An antibody Fv against a cupin domain protein

The starting design is an antibody Fv that rests mainly through its third heavy-chain loop, CDR-H3, on a (S)-ureidoglycine aminohydrolase cupin domain-containing protein from unclassified Elusimicrobiota. Every structure and effect described here comes from a computed assessment of the interface, with nothing measured.

Target sequence: MRKITVIKPDEAFLRARAVRNWPVWESPVAQFDWQYGEDEACLFLEGKAVVSWPSGSATIAAGDFVVFPKSLSCRWEVLEPVKKHYKSGIFVEAE

Starting design: VH: QVQLLESGGKLVKPGGSLRLSCAASGFPSKYTDMIWIRQAPGKGLEWISYISSKGDKTIYADSLMGRFTISRDNAKNSLYLQMNSLRTEDTAVYYCARIIYVLRSRSDFGFYIDHWGQGTLVTVSS VL: DIVMTQSPLSLPVTPGEPASISCRSSQSLLDSDGVNLLEWYLQKPGQSPQLLIYLASKRASGVPDRFSGSGSGTDFTLKISRVEAEDAGVYYCMQTLTYPLTFGGGTKVEIK

Folding the sequences together gives this model.
Amino acid sequence: MRKITVIKPDEAFLRARAVRNWPVWESPVAQFDWQYGEDEACLFLEGKAVVSWPSGSATIAAGDFVVFPKSLSCRWEVLEPVKKHYKSGIFVEAE
Amino acid sequence: QVQLLESGGKLVKPGGSLRLSCAASGFPSKYTDMIWIRQAPGKGLEWISYISSKGDKTIYADSLMGRFTISRDNAKNSLYLQMNSLRTEDTAVYYCARIIYVLRSRSDFGFYIDHWGQGTLVTVSS
Amino acid sequence: DIVMTQSPLSLPVTPGEPASISCRSSQSLLDSDGVNLLEWYLQKPGQSPQLLIYLASKRASGVPDRFSGSGSGTDFTLKISRVEAEDAGVYYCMQTLTYPLTFGGGTKVEIK
Repeated sequence: MRKITVIKPDEAFLRARAVRNWPVWESPVAQFDWQYGEDEACLFLEGKAVVSWPSGSATIAAGDFVVFPKSLSCRWEVLEPVKKHYKSGIFVEAE
Repeated sequence: QVQLLESGGKLVKPGGSLRLSCAASGFPSKYTDMIWIRQAPGKGLEWISYISSKGDKTIYADSLMGRFTISRDNAKNSLYLQMNSLRTEDTAVYYCARIIYVLRSRSDFGFYIDHWGQGTLVTVSS
Repeated sequence: DIVMTQSPLSLPVTPGEPASISCRSSQSLLDSDGVNLLEWYLQKPGQSPQLLIYLASKRASGVPDRFSGSGSGTDFTLKISRVEAEDAGVYYCMQTLTYPLTFGGGTKVEIK
């Protein structure tokens, strides 16, 4: 089963993919279920969230770059208001 | 664990003033929107007021506008309700509560009240 | 203001039997996304209210699956498939579509 990938990107990584030009999504402190219809990559600018699924969980915070794999069904818990860049249909392998 | 603890409820005479406090712990309260709700003895629930996490937006029930002021001190994890010109119909248990948002569409949020304090009783009587 | 009307006012129930509580709003609670902004709370004797159902039909965490919410627009129902003694208390519906937030008058469930 493909896992959620969380990395600390450098600026070269972000520039190569124009991440800071991706759309922005914001969330207050919140809880909800979500299912990914396609891969989605995100750069967290602010906040903190825990994303959980039946076999595990990941804590994601400001500065993290995360890839959510297609078909993931998960529970989001936004602990601190999130601001993030995101783009669907992109998968980035951890190096 | 999340805890909300109200204090300051007591007996006051009509026309008097009272400030209620709500101490928050077990979560970073500065990131959450908060509300006050009251319940008169033997009666139902009545929403009173809302304050945003930063304290920059407040909303009041119309019938109480001008007499009650909601505020917060995020450095102290505390929520307040200043009540002035108290009337006998203000007699109630006062609850503080926190709002949790829930995604209802791709970019829109609903909300619910996930934790309520134990309440503090305000009695307004001659 | 949106007026919320509950029925019945009181509901005596034998343990193990089903219970059904009605809530009606003076205006539709459907938002622009087609989601009903209605919640159910239980206040057990001597306790603060606790959330049971949000968005009309979603159970809050830790709420047993014997509780279910249904309905749309202006008419909503909370059902308890098999009432247990711990379910006694006053049930309130609440709308979150617009301020002021408004509650129904309550339905007292008593165990016989």

Numbering is sequential along each chain and follows no antibody scheme. Heavy-chain Y101 forms backbone-to-backbone hydrogen bonds with target V29 and Q31, while heavy-chain I100, L103, R106, F109 and Y112 meet the surrounding stretch, from target W25 to W34. In CDR-H1, heavy-chain Y31 lies against target E80 and P81. Each step mutates the template, meaning the best design so far.

The first step combines heavy-chain F109R and Y112N. The phenylalanine covers target S27, P28 and A30, and the tyrosine hydrogen-bonds to target Q31. The pair ranks far lower than the template. Neither new residue keeps a stable contact, and heavy-chain R106 now sits near the like charge of target K84. Losing both a nonpolar cover and a hydrogen bond probably explains the drop, though their shares cannot be separated.

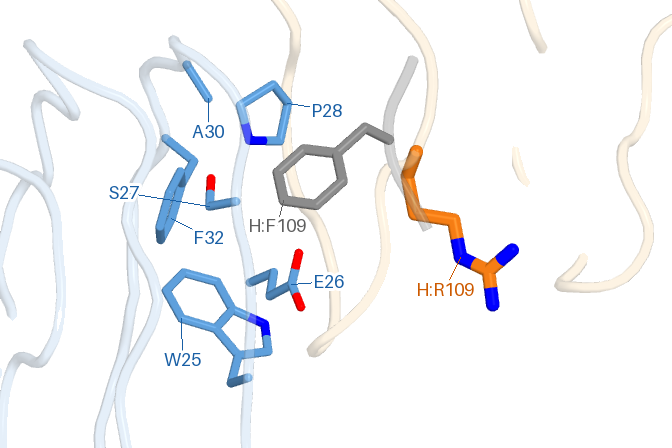
Heavy-chain F109R is shown with the old side chain in gray, the new one in orange, and target residues including S27, P28 and A30 in blue. Throughout, dashed lines are the polar contacts of just the one model drawn; the text counts only contacts that most of the models share.

Heavy-chain L103Y comes next, together with S107A. The leucine lies against target F32 and W34, whereas the serine only grazes target W25. The result is a predicted loss. The tyrosine reaches all three aromatic residues, but the alanine has no lasting partner and heavy-chain F109 leaves target A30. The larger ring may gain its reach at the expense of the loop's overall fit.

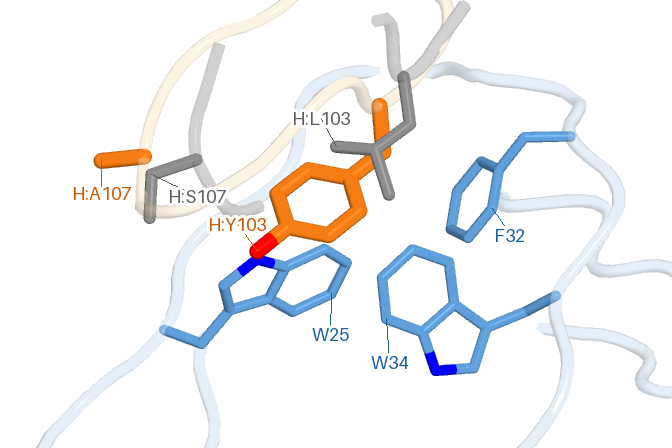
Heavy-chain L103Y and S107A appear beside target W25, F32 and W34.

The next step pairs heavy-chain T32V, at a CDR-H1 residue that just brushes target V29, with F109L, replacing the ring over target S27, P28 and A30. This variant underperforms in silico. The valine settles against V29, but the leucine retains only P28. The reduced coverage seems the likelier cause, although neither mutation is tested alone.

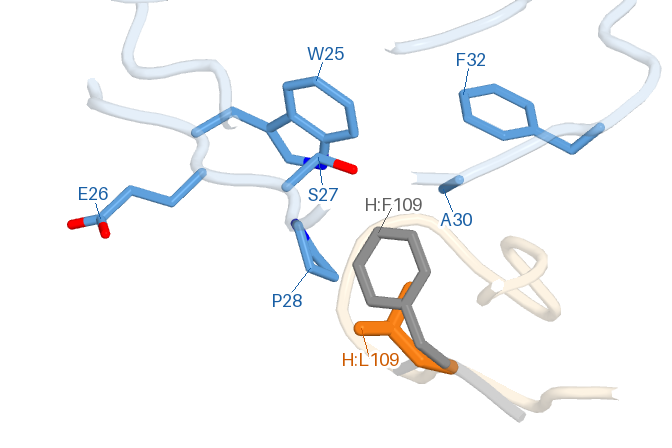
Heavy-chain F109L is drawn with target S27, P28, A30 and their neighbors.

Heavy-chain L103F puts a ring in place of the leucine that meets target F32 and W34. It is computed to be strongly unfavorable. The complex has no reliable predicted arrangement, so no new contacts can be read from it. An aromatic target surface need not favor an aromatic partner, perhaps because a rigid ring fits the available space poorly.

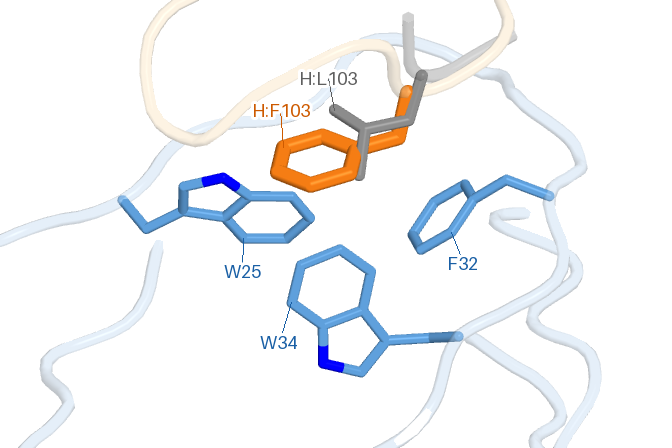
Heavy-chain L103F is shown near target W25, F32 and W34.

Heavy-chain L103I exchanges the same leucine, on target F32 and W34, for its isomer. The design ranks lower. Isoleucine touches both residues too, so the contacts do not explain the difference. Branching closer to the backbone may alter the angle of packing or the shape of the loop.

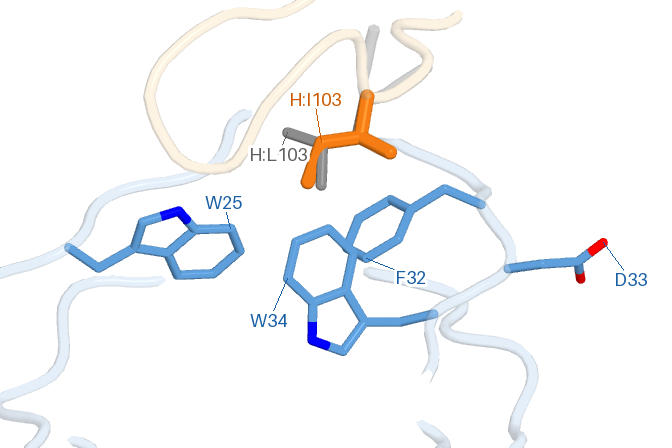
Target W25, F32, D33 and W34 accompany heavy-chain L103I.

Heavy-chain Y101S and F109Y are then made together. Besides its backbone bonds, Y101 lies on target P28 and A30, which F109 also touches along with target S27. The combination is computed to be unfavorable. The serine preserves the backbone bonds and the A30 contact but gives up P28, while the new tyrosine keeps the phenylalanine's partners and adds a hydrogen bond to S27. Aromatic rings pack well on proline, so removing one plausibly costs more than the added bond returns.

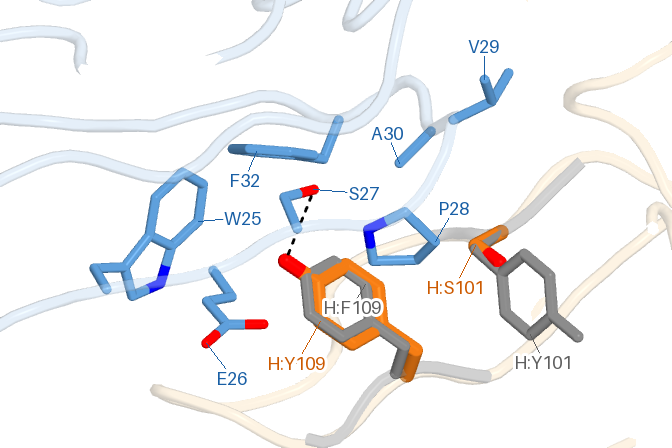
Heavy-chain F109Y and Y101S are shown with target residues including S27, P28, V29 and A30.

Heavy-chain L103E introduces a carboxylate where leucine contacts target F32 and W34. A large predicted loss follows. The glutamate touches only F32, and its charge probably sheds water beside the aromatic rings with little compensation.

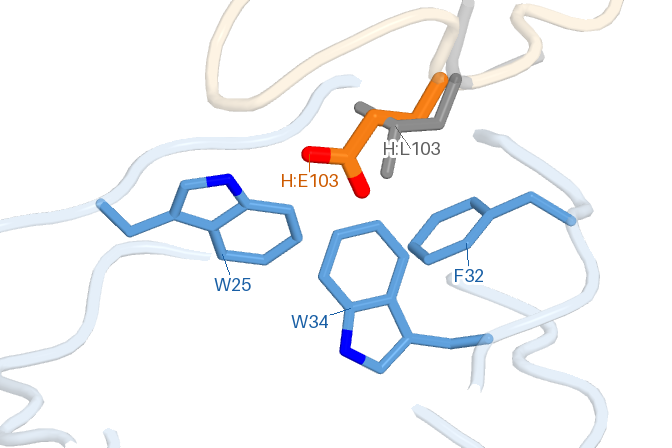
Heavy-chain L103E appears with target W25, F32 and W34.

Another step joins heavy-chain Y101T to S107G. The tyrosine covers target P28 and A30 and pairs its backbone with target V29 and Q31, while the serine skims target W25. The variant underperforms by a wide margin in silico, and its placement on the target is too uncertain to interpret. Loss of the ring, added flexibility from glycine, or both could unsettle CDR-H3. The starting design is still the template.

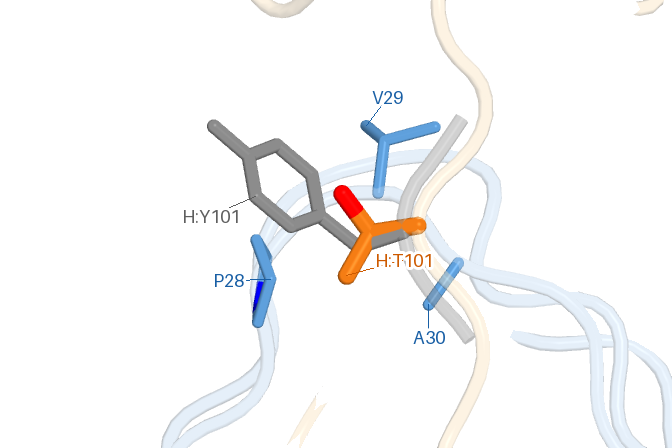
Heavy-chain Y101T is drawn beside target P28, V29 and A30.

Heavy-chain I100L is combined with D108N. The isoleucine rests on target A30 and Q31, and the aspartate has no consistent target partner. The pair outperforms the template in silico, and both mutations are carried forward. Leucine keeps both contacts and extends to target V29, while the asparagine remains unengaged. A better nonpolar fit may be responsible, but an indirect effect of removing the charge is also possible.

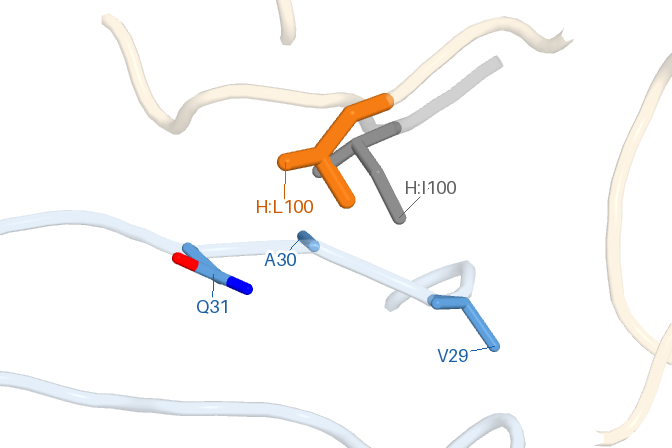
Heavy-chain I100L is shown with target V29, A30 and Q31.

Heavy-chain V102T changes a valine that, in this template, lies against target F32. It brings a predicted gain and joins the template. The threonine trades that contact for a hydrogen bond to the backbone of target Q31. Because the two side chains are nearly the same shape, the benefit probably comes from the hydroxyl, which can satisfy a polar backbone group next to the existing pairing.

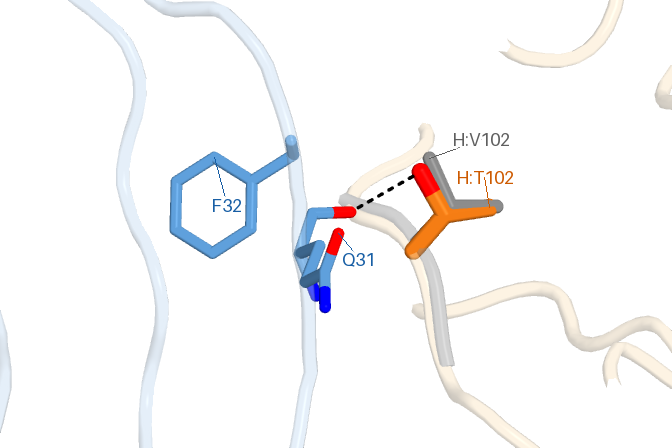
Heavy-chain V102T appears next to target Q31 and F32.

In CDR-H1, heavy-chain P28T and Y31R replace a proline in glancing contact with target L79 and a tyrosine now resting on target V29, E80 and P81. The ranking is essentially unchanged, and the template is retained. The arginine forms a salt bridge with E80 and keeps P81, and heavy-chain K30 gains a backbone hydrogen bond to target L79. These polar interactions may only repay the lost ring packing and the cost of displacing water.

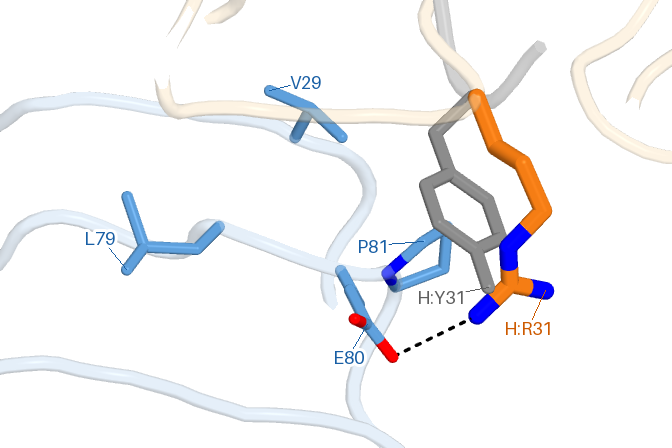
Heavy-chain Y31R is drawn with target V29, L79, E80 and P81.

Heavy-chain F109V replaces a ring that by now spans target W25, S27, P28 and A30. The design ranks far lower. Valine holds none of these contacts, presumably because it is too short. As a lone mutation, it supports the importance of the ring, which the earlier paired changes could only suggest.

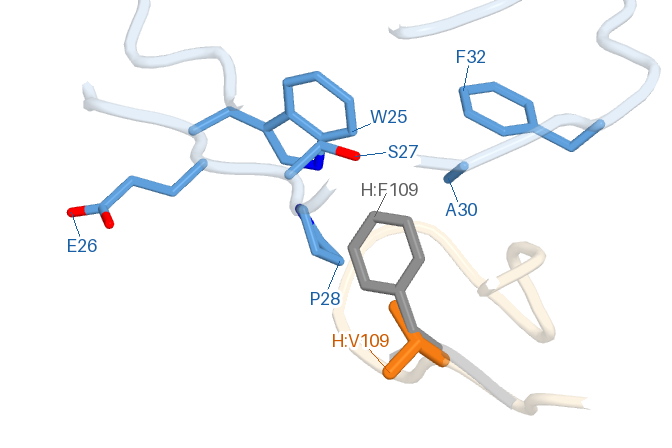
Heavy-chain F109V is shown with target residues including W25, S27, P28 and A30.

Heavy-chain S53R lengthens a CDR-H2 residue that has no regular contact with the target. The mutation is computed to be neutral and is not kept. The arginine reaches target P81, but heavy-chain Y31 loses target V29 and heavy-chain L103 loses a contact it had acquired with target W25. The changes may simply cancel.

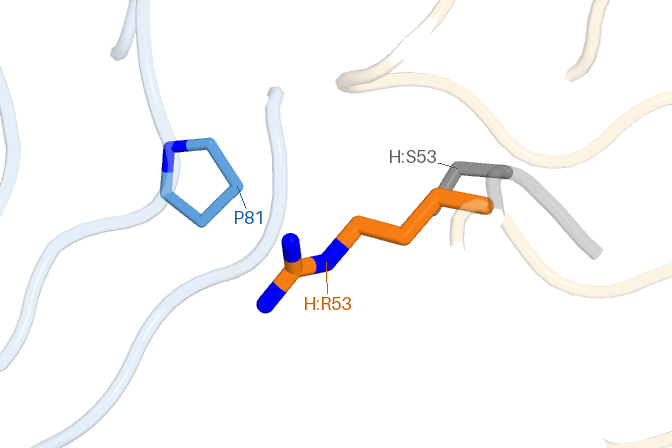
Heavy-chain S53R appears beside target P81.

Heavy-chain T32Y alters a threonine with no persistent target contact in the current template. The variant ranks higher and becomes the template. The tyrosine lies against target V29, while heavy-chain L100 releases V29 and heavy-chain F109 releases target A30. The ring may cover this nonpolar loop residue more effectively. Valine at this position also reached V29, but any benefit could have been masked by the accompanying F109L.

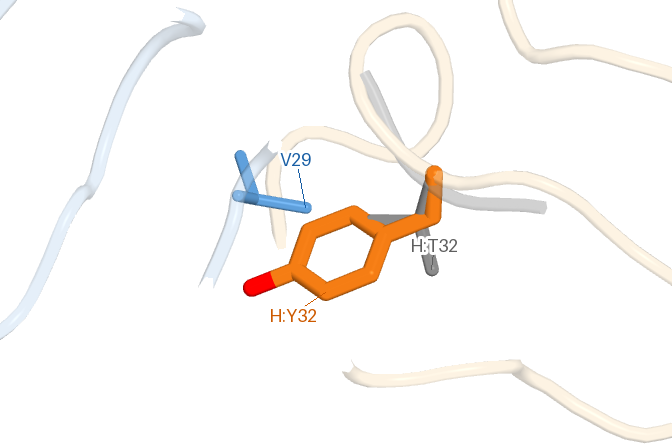
Heavy-chain T32Y is shown with target V29.

Heavy-chain S107H replaces a serine that now makes no sustained contact. The design performs about equally in silico, so the template stands. The histidine packs against target Y86 and hydrogen-bonds to it, while heavy-chain L103 parts from target W25. One interaction seems to be bought with another.

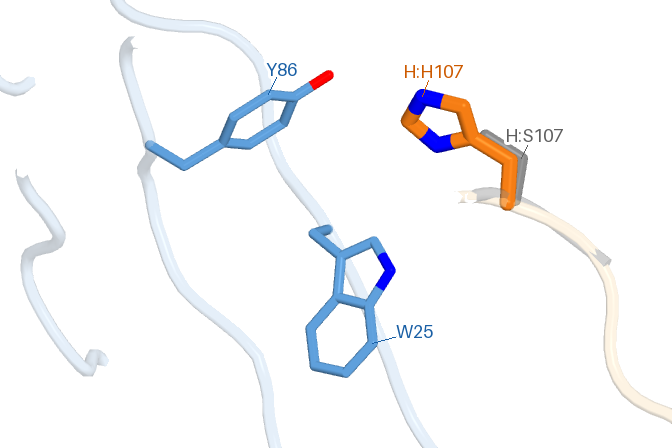
Heavy-chain S107H is drawn with target W25 and Y86.

Light-chain T98Q changes a CDR-L3 residue that does not engage the target. There is no appreciable predicted change, and the mutation is left out. The glutamine finds no partner either, as expected for a position away from the interface.

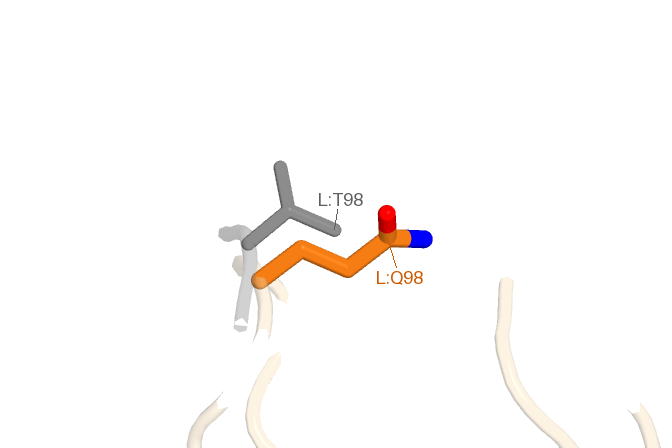
Light-chain T98Q is shown with no target residue near enough to draw.

The best design overall carries heavy-chain T32Y, I100L, V102T and D108N. It ranks far higher than the starting design, and its interface is predicted with confidence.

Final design: VH: QVQLLESGGKLVKPGGSLRLSCAASGFPSKYYDMIWIRQAPGKGLEWISYISSKGDKTIYADSLMGRFTISRDNAKNSLYLQMNSLRTEDTAVYYCARILYTLRSRSNFGFYIDHWGQGTLVTVSS VL: DIVMTQSPLSLPVTPGEPASISCRSSQSLLDSDGVNLLEWYLQKPGQSPQLLIYLASKRASGVPDRFSGSGSGTDFTLKISRVEAEDAGVYYCMQTLTYPLTFGGGTKVEIK

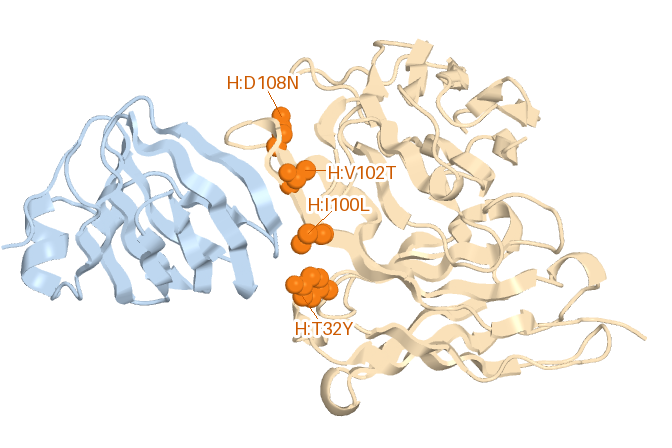
The whole final complex is shown with the target in pale blue, the binder in pale orange, and the side chains that differ from the start as orange spheres.

For this target, the predictions favor a CDR-H3 that pairs with the backbone at target V29 and Q31 and covers the nonpolar surface nearby. Heavy-chain Y101 supplies the pairing and a ring on target P28, and threonine at heavy-chain 102 adds a bond to the Q31 backbone. Leucine is the preferred residue among those tried at heavy-chain 103, against target W25, F32 and W34, as is phenylalanine at heavy-chain 109, over target W25, S27 and P28. Heavy-chain L100 and N108 are supported only as a pair. Heavy-chain R106, never varied, is modelled with a backbone hydrogen bond to target W25, packing against target W34 and Y86, and a salt bridge to target E40. In CDR-H1, the predictions favor tyrosine at position 32 on target V29, while position 31 appears to accept tyrosine or arginine beside target E80 and P81.

The predictions disfavor designs that remove the ring at heavy-chain 101 or 109, or that place a charge, a ring or a beta branch at heavy-chain 103. Extra contacts at the rim bring no predicted gain in the cases where heavy-chain L103 gives up target W25 in exchange.